# Reshaping a nanobody against very short patch repair endonuclease

The starting design is a nanobody that sits side-on against two helices of very short patch repair endonuclease, a bacterial DNA repair enzyme. All structures and binding outcomes here come from computation, and none has been measured.

Target: MDIFTPEKRSELMRKVKTSSTGPEVKLRRLLRVAGIRGYRIKNNLPGRPDVVFPKRKVAIFVDGCFWHGCPVCNKKPKTNAEFWRRKIKENRQRDARVDELLARQGWSVVRIWEHELKKAPQEAVARVIRALEGRSGL

Starting nanobody: QVQLQESGGGLVQAGGSLRLSCAVSGINFKKYNFYWYRQAPGKQRELVAIIHRRGYTIYADSAKGRFTISRDNTKNTVYLQMDNLKPEDTAVYYCNAERKRVKYWGQGTQVTVSS

A model of the two together, with the target as the first chain:
Amino acid sequence: MDIFTPEKRSELMRKVKTSSTGPEVKLRRLLRVAGIRGYRIKNNLPGRPDVVFPKRKVAIFVDGCFWHGCPVCNKKPKTNAEFWRRKIKENRQRDARVDELLARQGWSVVRIWEHELKKAPQEAVARVIRALEGRSGL
Amino acid sequence: QVQLQESGGGLVQAGGSLRLSCAVSGINFKKYNFYWYRQAPGKQRELVAIIHRRGYTIYADSAKGRFTISRDNTKNTVYLQMDNLKPEDTAVYYCNAERKRVKYWGQGTQVTVSS
């Protein structure tokens, strides 16, 4: 019998919703190729950013274009439009709260869309470089 | 006085090669990251390649395998070797130098690839 705790079930559902070769893996590969060091992928920060740079206090999220309501992709649900509109709104509100919490802790937040990583990975890396170099050594 | 002077553009047939140069003066070249951008008529400017101050390189998918960015810290020059050129590579190519929040741009050099 497969009995999951609420935390385990939530983690499994999140993993099912993301690609196994997903944009988070692509971002980490690009950071390695770019020689960008000093990041961690495990953390207890608000929202659990996909990549964090503790010394520079930069937090990076890779946002799913559907789940976070990407304005460029303009994806619309095919069914249950009211349910998904509400879910996307909730996700956007959660993102804003997470960004505020991180900012209050002194973190800079970089949010990169999945489509940006697919279509312009070099632009995503450039944004990371600029965020890191824009930080003082506080 | 900071100057970024691009050269090496021109007209080339599809399948041909060009080498762009960006000669840099007025900055501490070794401390800067360098970027090649391009802009075709009526299109948004796009980032083609990055070379980090430590020598690491990143490419746009459209350039990967065909273009090579490099830097020569003794000559204060950044290069973009462009091989197997295609008509869609036609654009003005710009050199960009960045360090922290400081940015400098060259005037651009035209690349035209005919079919």

Residues are numbered sequentially along each chain, without an antibody numbering scheme. In CDR2, I50, Y56 and I58 cover a largely nonpolar target patch formed by V33, A34, G35, V125 and A126. Framework residues L47, A60 and D61 meet the target's P121 to E123. Binder Y37 and E98 engage target R130, while binder R53 pairs with target E133.

Each variant applies swaps to the nanobody and is compared with the parent sequence, the best design so far.

## CDR2 and the neighboring loops

The first variant is N33W/I50L/I58Q/K100N. I50 rests on target A126, and I58 on V33, A34, Q122 and V125. N33 in CDR1 grazes target I129 and E133, and K100 in CDR3 grazes E133. The variant ranks far worse, with no reliable pose. Polar glutamine may suit the nonpolar patch poorly, but any of the swaps could be responsible.

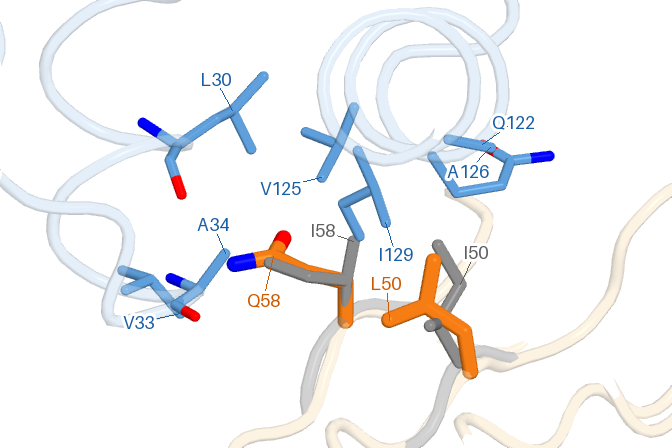
I58Q and I50L overlaid on the parent's pose near target V33, A34, V125 and A126, with old side chains gray, new ones orange and target residues blue. Here and below, any dashes link polar atoms that lie close in one sampled model; a bond that most other predictions lack is treated as absent in the text.

N33M/T57I alters two light contacts, N33 with target I129 and E133, and T57 with target V33. Predicted binding is greatly reduced, and the placement becomes uncertain. Such faint contacts do not explain the loss.

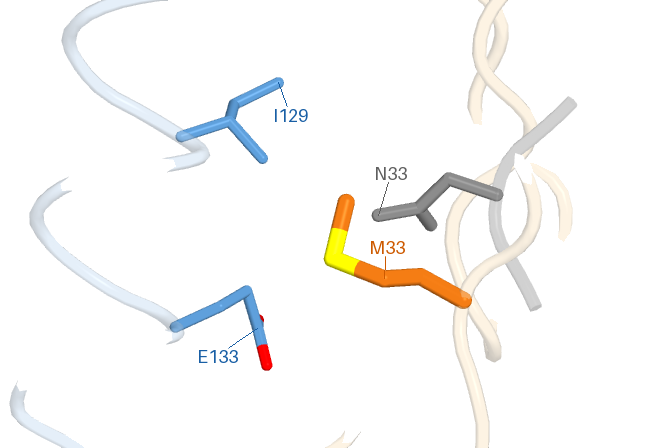
N33M beside target I129 and E133.

R53N/Y56L replaces the arginine paired with target E133 and the tyrosine lying against A34 and G35. The predicted effect is strongly negative, leaving no trustworthy pose. Neutral asparagine cannot form a salt bridge, which may contribute.

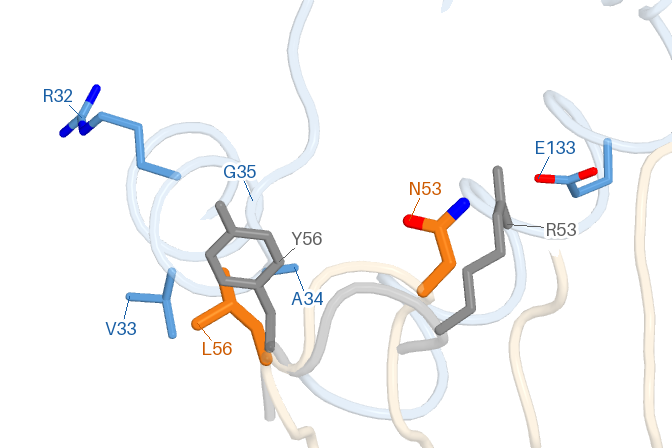
Y56L and R53N near target A34, G35 and E133.

R53K/V102A changes the same partner of target E133, along with a CDR3 valine that has no steady contact. This variant ranks better and becomes the parent sequence. K53 keeps the salt bridge and A102 stays off the target, so the contacts show that lysine can serve here without explaining the gain.

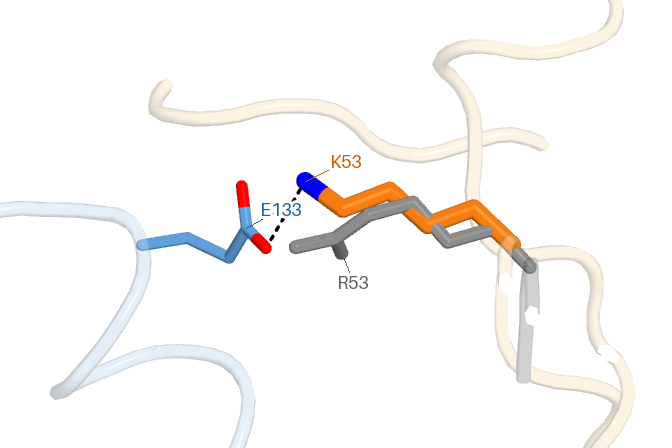
R53K beside target E133.

In Y56R/T57P, the outgoing tyrosine leans on target A34 and G35, and the threonine brushes V33. Predicted binding is essentially unchanged, so the parent stays. The new arginine makes a backbone-to-backbone hydrogen bond with V33, which P57 still brushes. Binder I50 gains target Q122 and V125, and K100 gains a backbone hydrogen bond with E133. These may offset the lost ring.

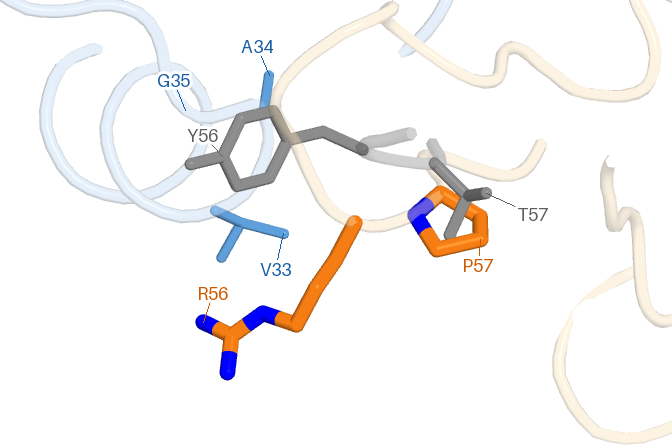
Y56R and T57P near target V33, A34 and G35.

K53R/R101G restores arginine opposite target E133 and removes a CDR3 side chain with no lasting contact. It ranks about level with the parent and is not kept. The salt bridge persists, binder N33 hydrogen bonds to E133, and I50 reaches target Q122. Either positive residue appears workable at position 53.

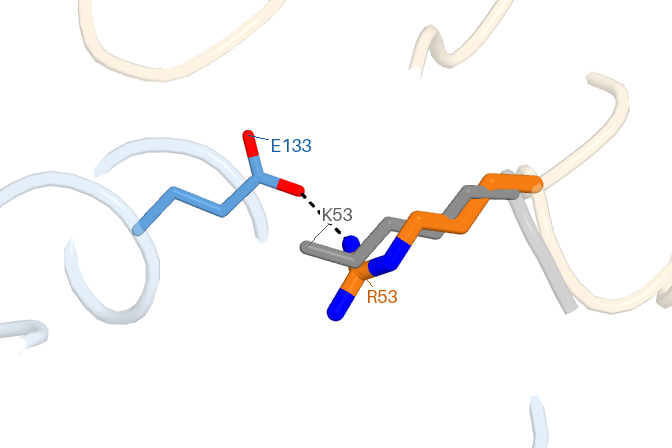
K53R beside target E133.

H52Y/Y59F changes CDR2 residues that lightly touch target I129 and Q122, respectively. The pair is predicted to destabilize the complex severely, and no dependable pose emerges. Tyrosine may be too large at 52, although the hydroxyl lost at 59 could also matter.

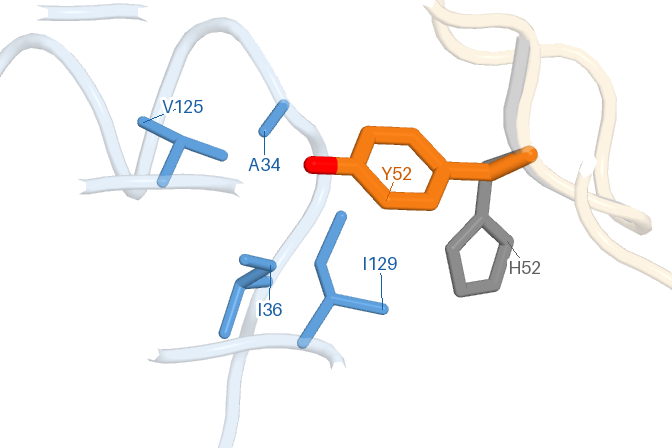
H52Y overlaid on the parent's pose near target A34, I36, V125 and I129.

## The nonpolar patch and the charged edge

Y56F/I58F/E98D/R99Y spans both regions. Y56 and I58 cover target V33 to G35 and Q122, E98 forms a salt bridge with R130, and R99 has no steady partner. The variant ranks far worse and cannot be placed with confidence. A ring at 58 might crowd the patch, or the shorter aspartate might reach R130 poorly.

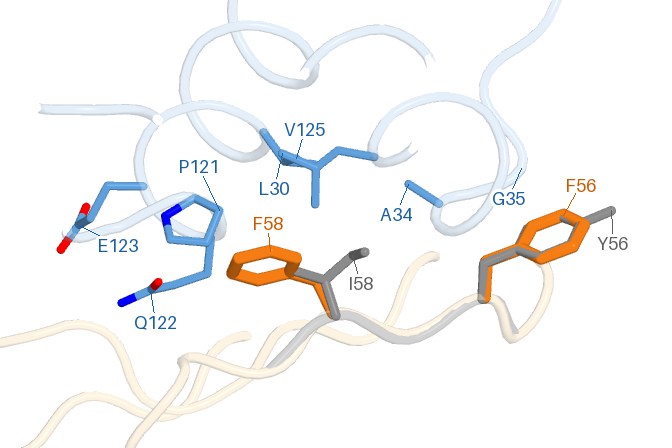
I58F and Y56F overlaid on the parent's pose near target L30, A34, G35, Q122 and V125.

Y56A/E98L removes the ring over target A34 and G35 and the acid paired with R130. Predicted binding falls sharply, with no settled pose. Two contacts change at once, so neither swap can be blamed alone.

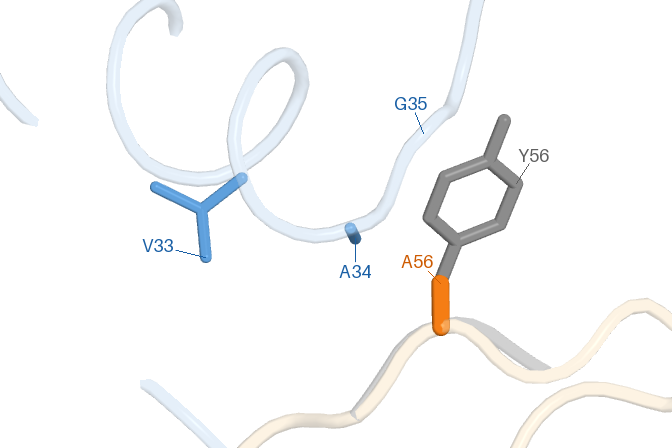
Y56A overlaid on the parent's pose near target V33, A34 and G35.

R54E/Y56G reverses the charge of a CDR2 residue with no steady contact in the parent and strips away the ring over target A34 and G35. The predicted effect is positive, and both swaps carry forward. E54 skims target G35, while G56 skims V33 and A34. Binder N33 gains a hydrogen bond to E133 and I50 extends to Q122 and V125, though L47 loses its backbone bond to E123. Glycine may let the loop settle differently, and glutamate may suit a region where R54 initially lay near target R37.

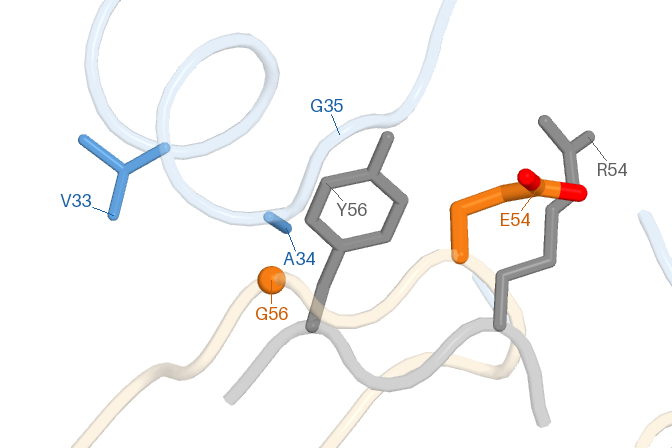
Y56G and R54E near target V33, A34 and G35.

Next comes Y35K/T57S/K100R/R101K. Binder Y35 lightly meets target A126, I129 and R130, T57 grazes V33 and A34, and R101 grazes G134. K100 has a backbone hydrogen bond with E133. The variant ranks far below the parent, its pose unresolved. Y35K is the least conservative swap and could put a positive charge near R130, making it a plausible cause.

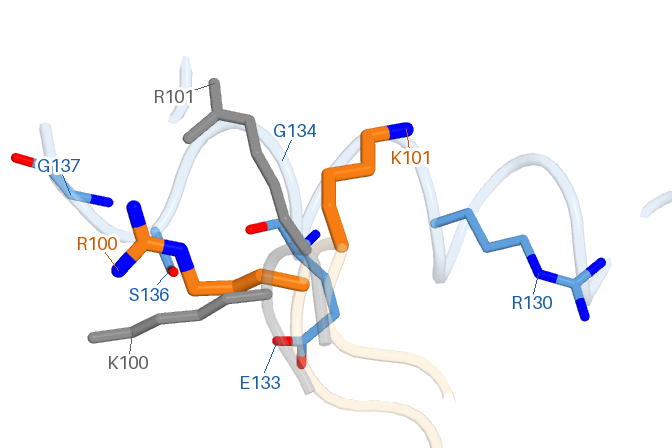
R101K and K100R overlaid on the parent's pose near target R130, E133 and G134.

H52T/E98L/R99H/K100G replaces a histidine set against target I36 and I129, the acid paired with R130, and two residues at E133, where R99 brushes and K100 makes a backbone bond. The combination is predicted to stabilize the complex and becomes the parent sequence.

T52 now nestles against target A34 and hydrogen bonds to its backbone. L98 lies along R130 and E133, H99 still brushes E133, and G100 retains the backbone bond. Binder E54 moves closer to target G35, but Y37 loses its bond to R130 and K53 approaches the like-charged target R56. The new packing and hydrogen bond may outweigh these costs. Since E98L also appeared in a variant that ranked far worse, its value probably depends on the surrounding sequence.

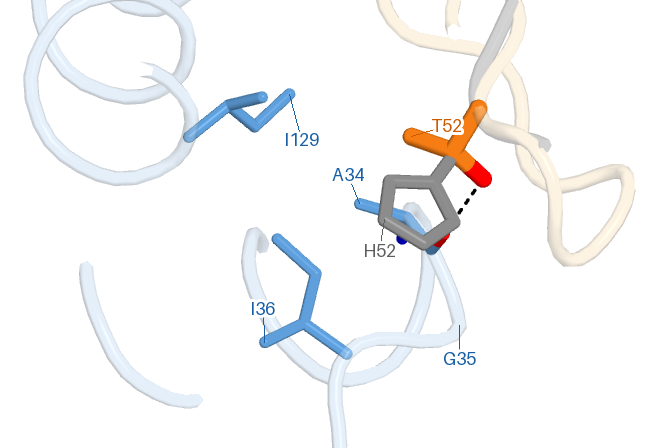
H52T near target A34, G35, I36 and I129.

## Contacts along the target's C-terminal helix

Y35K/I50L/T52L/G100S changes Y35 at the edge of target A126 and I129, I50 against Q122, V125 and A126, T52 bonded to A34, and G100 bonded to E133. Predicted binding is much reduced, and no convincing pose remains. Leucine lacks threonine's hydrogen-bonding hydroxyl, but Y35K and I50L, both present in earlier steep losses, are suspects too.

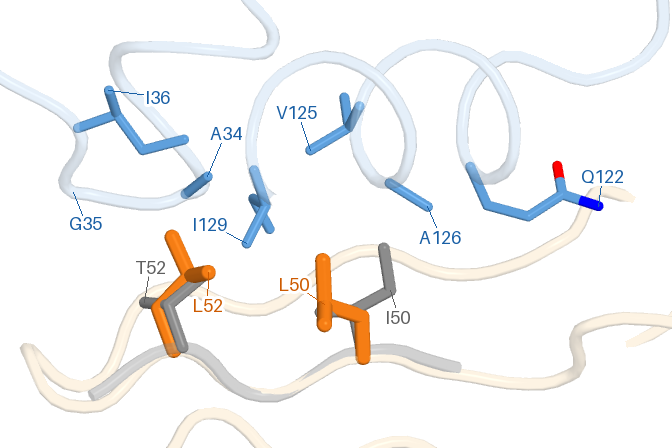
I50L and T52L overlaid on the parent's pose near target A34, V125, A126 and I129.

L98Y/G100I enlarges the leucine lying along target R130 and E133 and the glycine bonded to E133. It ranks worse and is set aside. Y98 keeps only R130, while I100 loses the backbone bond and merely grazes E133 and S136. Like-charge encounters of binder K53 with target R56 and K103 with R130 disappear, but this apparently does not make up for the weaker hold on E133.

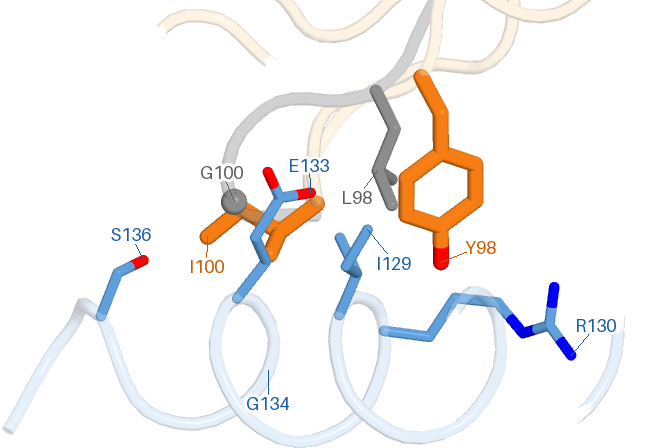
L98Y and G100I near target R130, E133 and S136.

I50S/T52S shrinks the residue covering target Q122, V125 and A126 and the one bonded to A34. The predicted effect is heavily negative, with the binder's position left in doubt. Serine retains a hydroxyl at 52, so lost nonpolar surface at either site is a likely explanation.

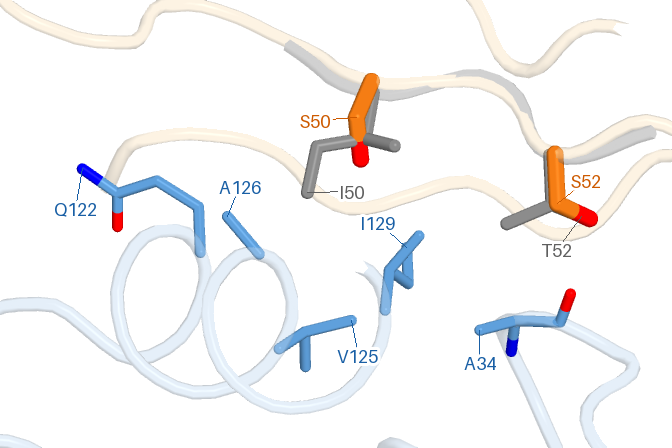
T52S and I50S overlaid on the parent's pose near target A34, Q122, V125 and A126.

H99D/R101P changes two peripheral residues, H99 brushing target E133 and R101 brushing E133 and G134. Predicted binding is reduced, and the parent stands. Neither replacement holds a steady contact, and L98 loses E133, although K53 no longer lies close to target R56. Aspartate may be repelled by E133, or proline may reshape CDR3.

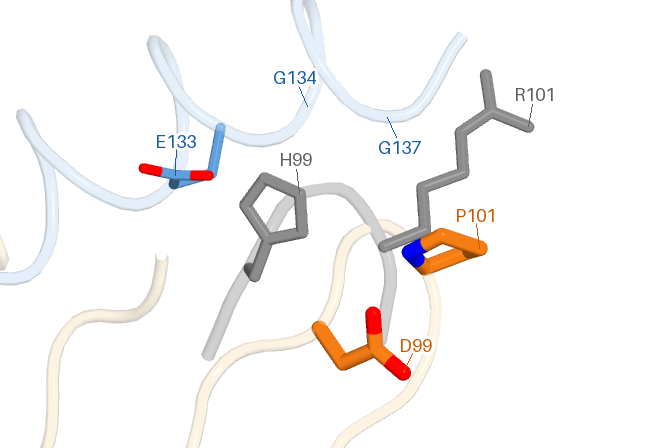
H99D and R101P near target E133 and G134.

N33Q/G56Q/Y59T/G100D alters both N33, which contacts target I129 and hydrogen bonds to E133, and G100, with its backbone bond to E133. It also changes G56 and Y59, which lightly meet target V33 to G35 and Q122, respectively. The variant ranks far worse and yields no credible pose. An added acid beside E133 is one possible cause among several.

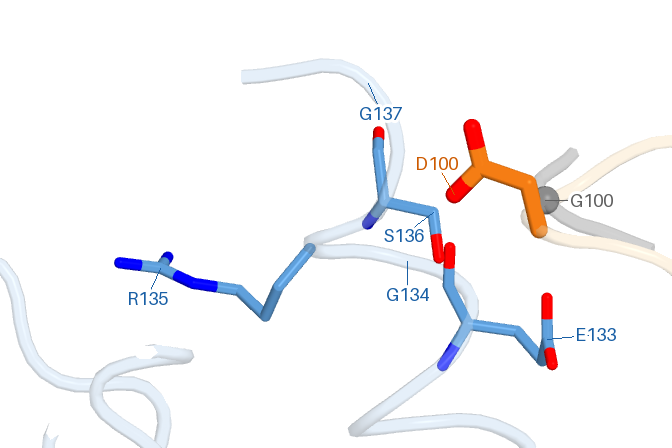
G100D overlaid on the parent's pose near target E133, G134 and R135.

## What this target wants from a binder

The best design carries H52T/R53K/R54E/Y56G/E98L/R99H/K100G/V102A. It ranks far better than the start, and its interface is predicted with confidence.

Final nanobody: QVQLQESGGGLVQAGGSLRLSCAVSGINFKKYNFYWYRQAPGKQRELVAIITKEGGTIYADSAKGRFTISRDNTKNTVYLQMDNLKPEDTAVYYCNALHGRAKYWGQGTQVTVSS

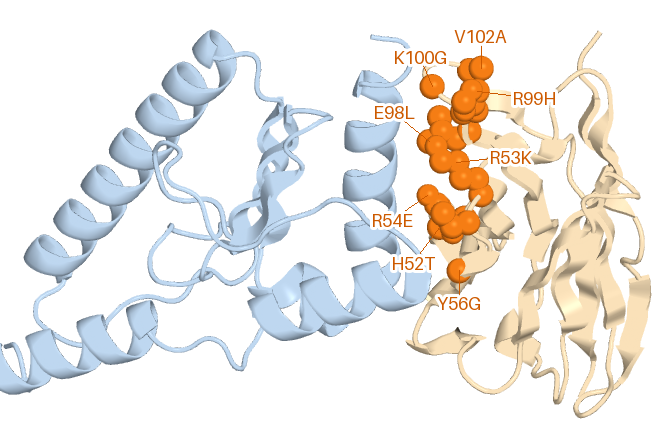
The final complex, with the target pale blue, the binder pale orange and side chains that differ from the start as orange spheres.

The predictions favor a nonpolar center. Binder I50 and I58 cover target L30, V33, A34, Q122, V125 and A126, with framework L47 and A60 alongside at Q122. Every variant that changed either isoleucine ranked far worse, though always with other swaps present. Next to them, the favored design has a small hydrogen-bonding threonine at 52 for the backbone of target A34, glutamate at 54 and glycine at 56.

At target E133, the predictions favor lysine or arginine at binder position 53, a hydrogen bond from N33, and a backbone bond from position 100, which glycine and lysine both supply. Leucine at 98 can replace the salt bridge to target R130 in this setting.

The models argue against large residues at 52, lysine at 35, added bulk at 98 and 100 together, and new acids in CDR3 near E133. Each preference comes from combined swaps, so it is best read as guidance for this pose.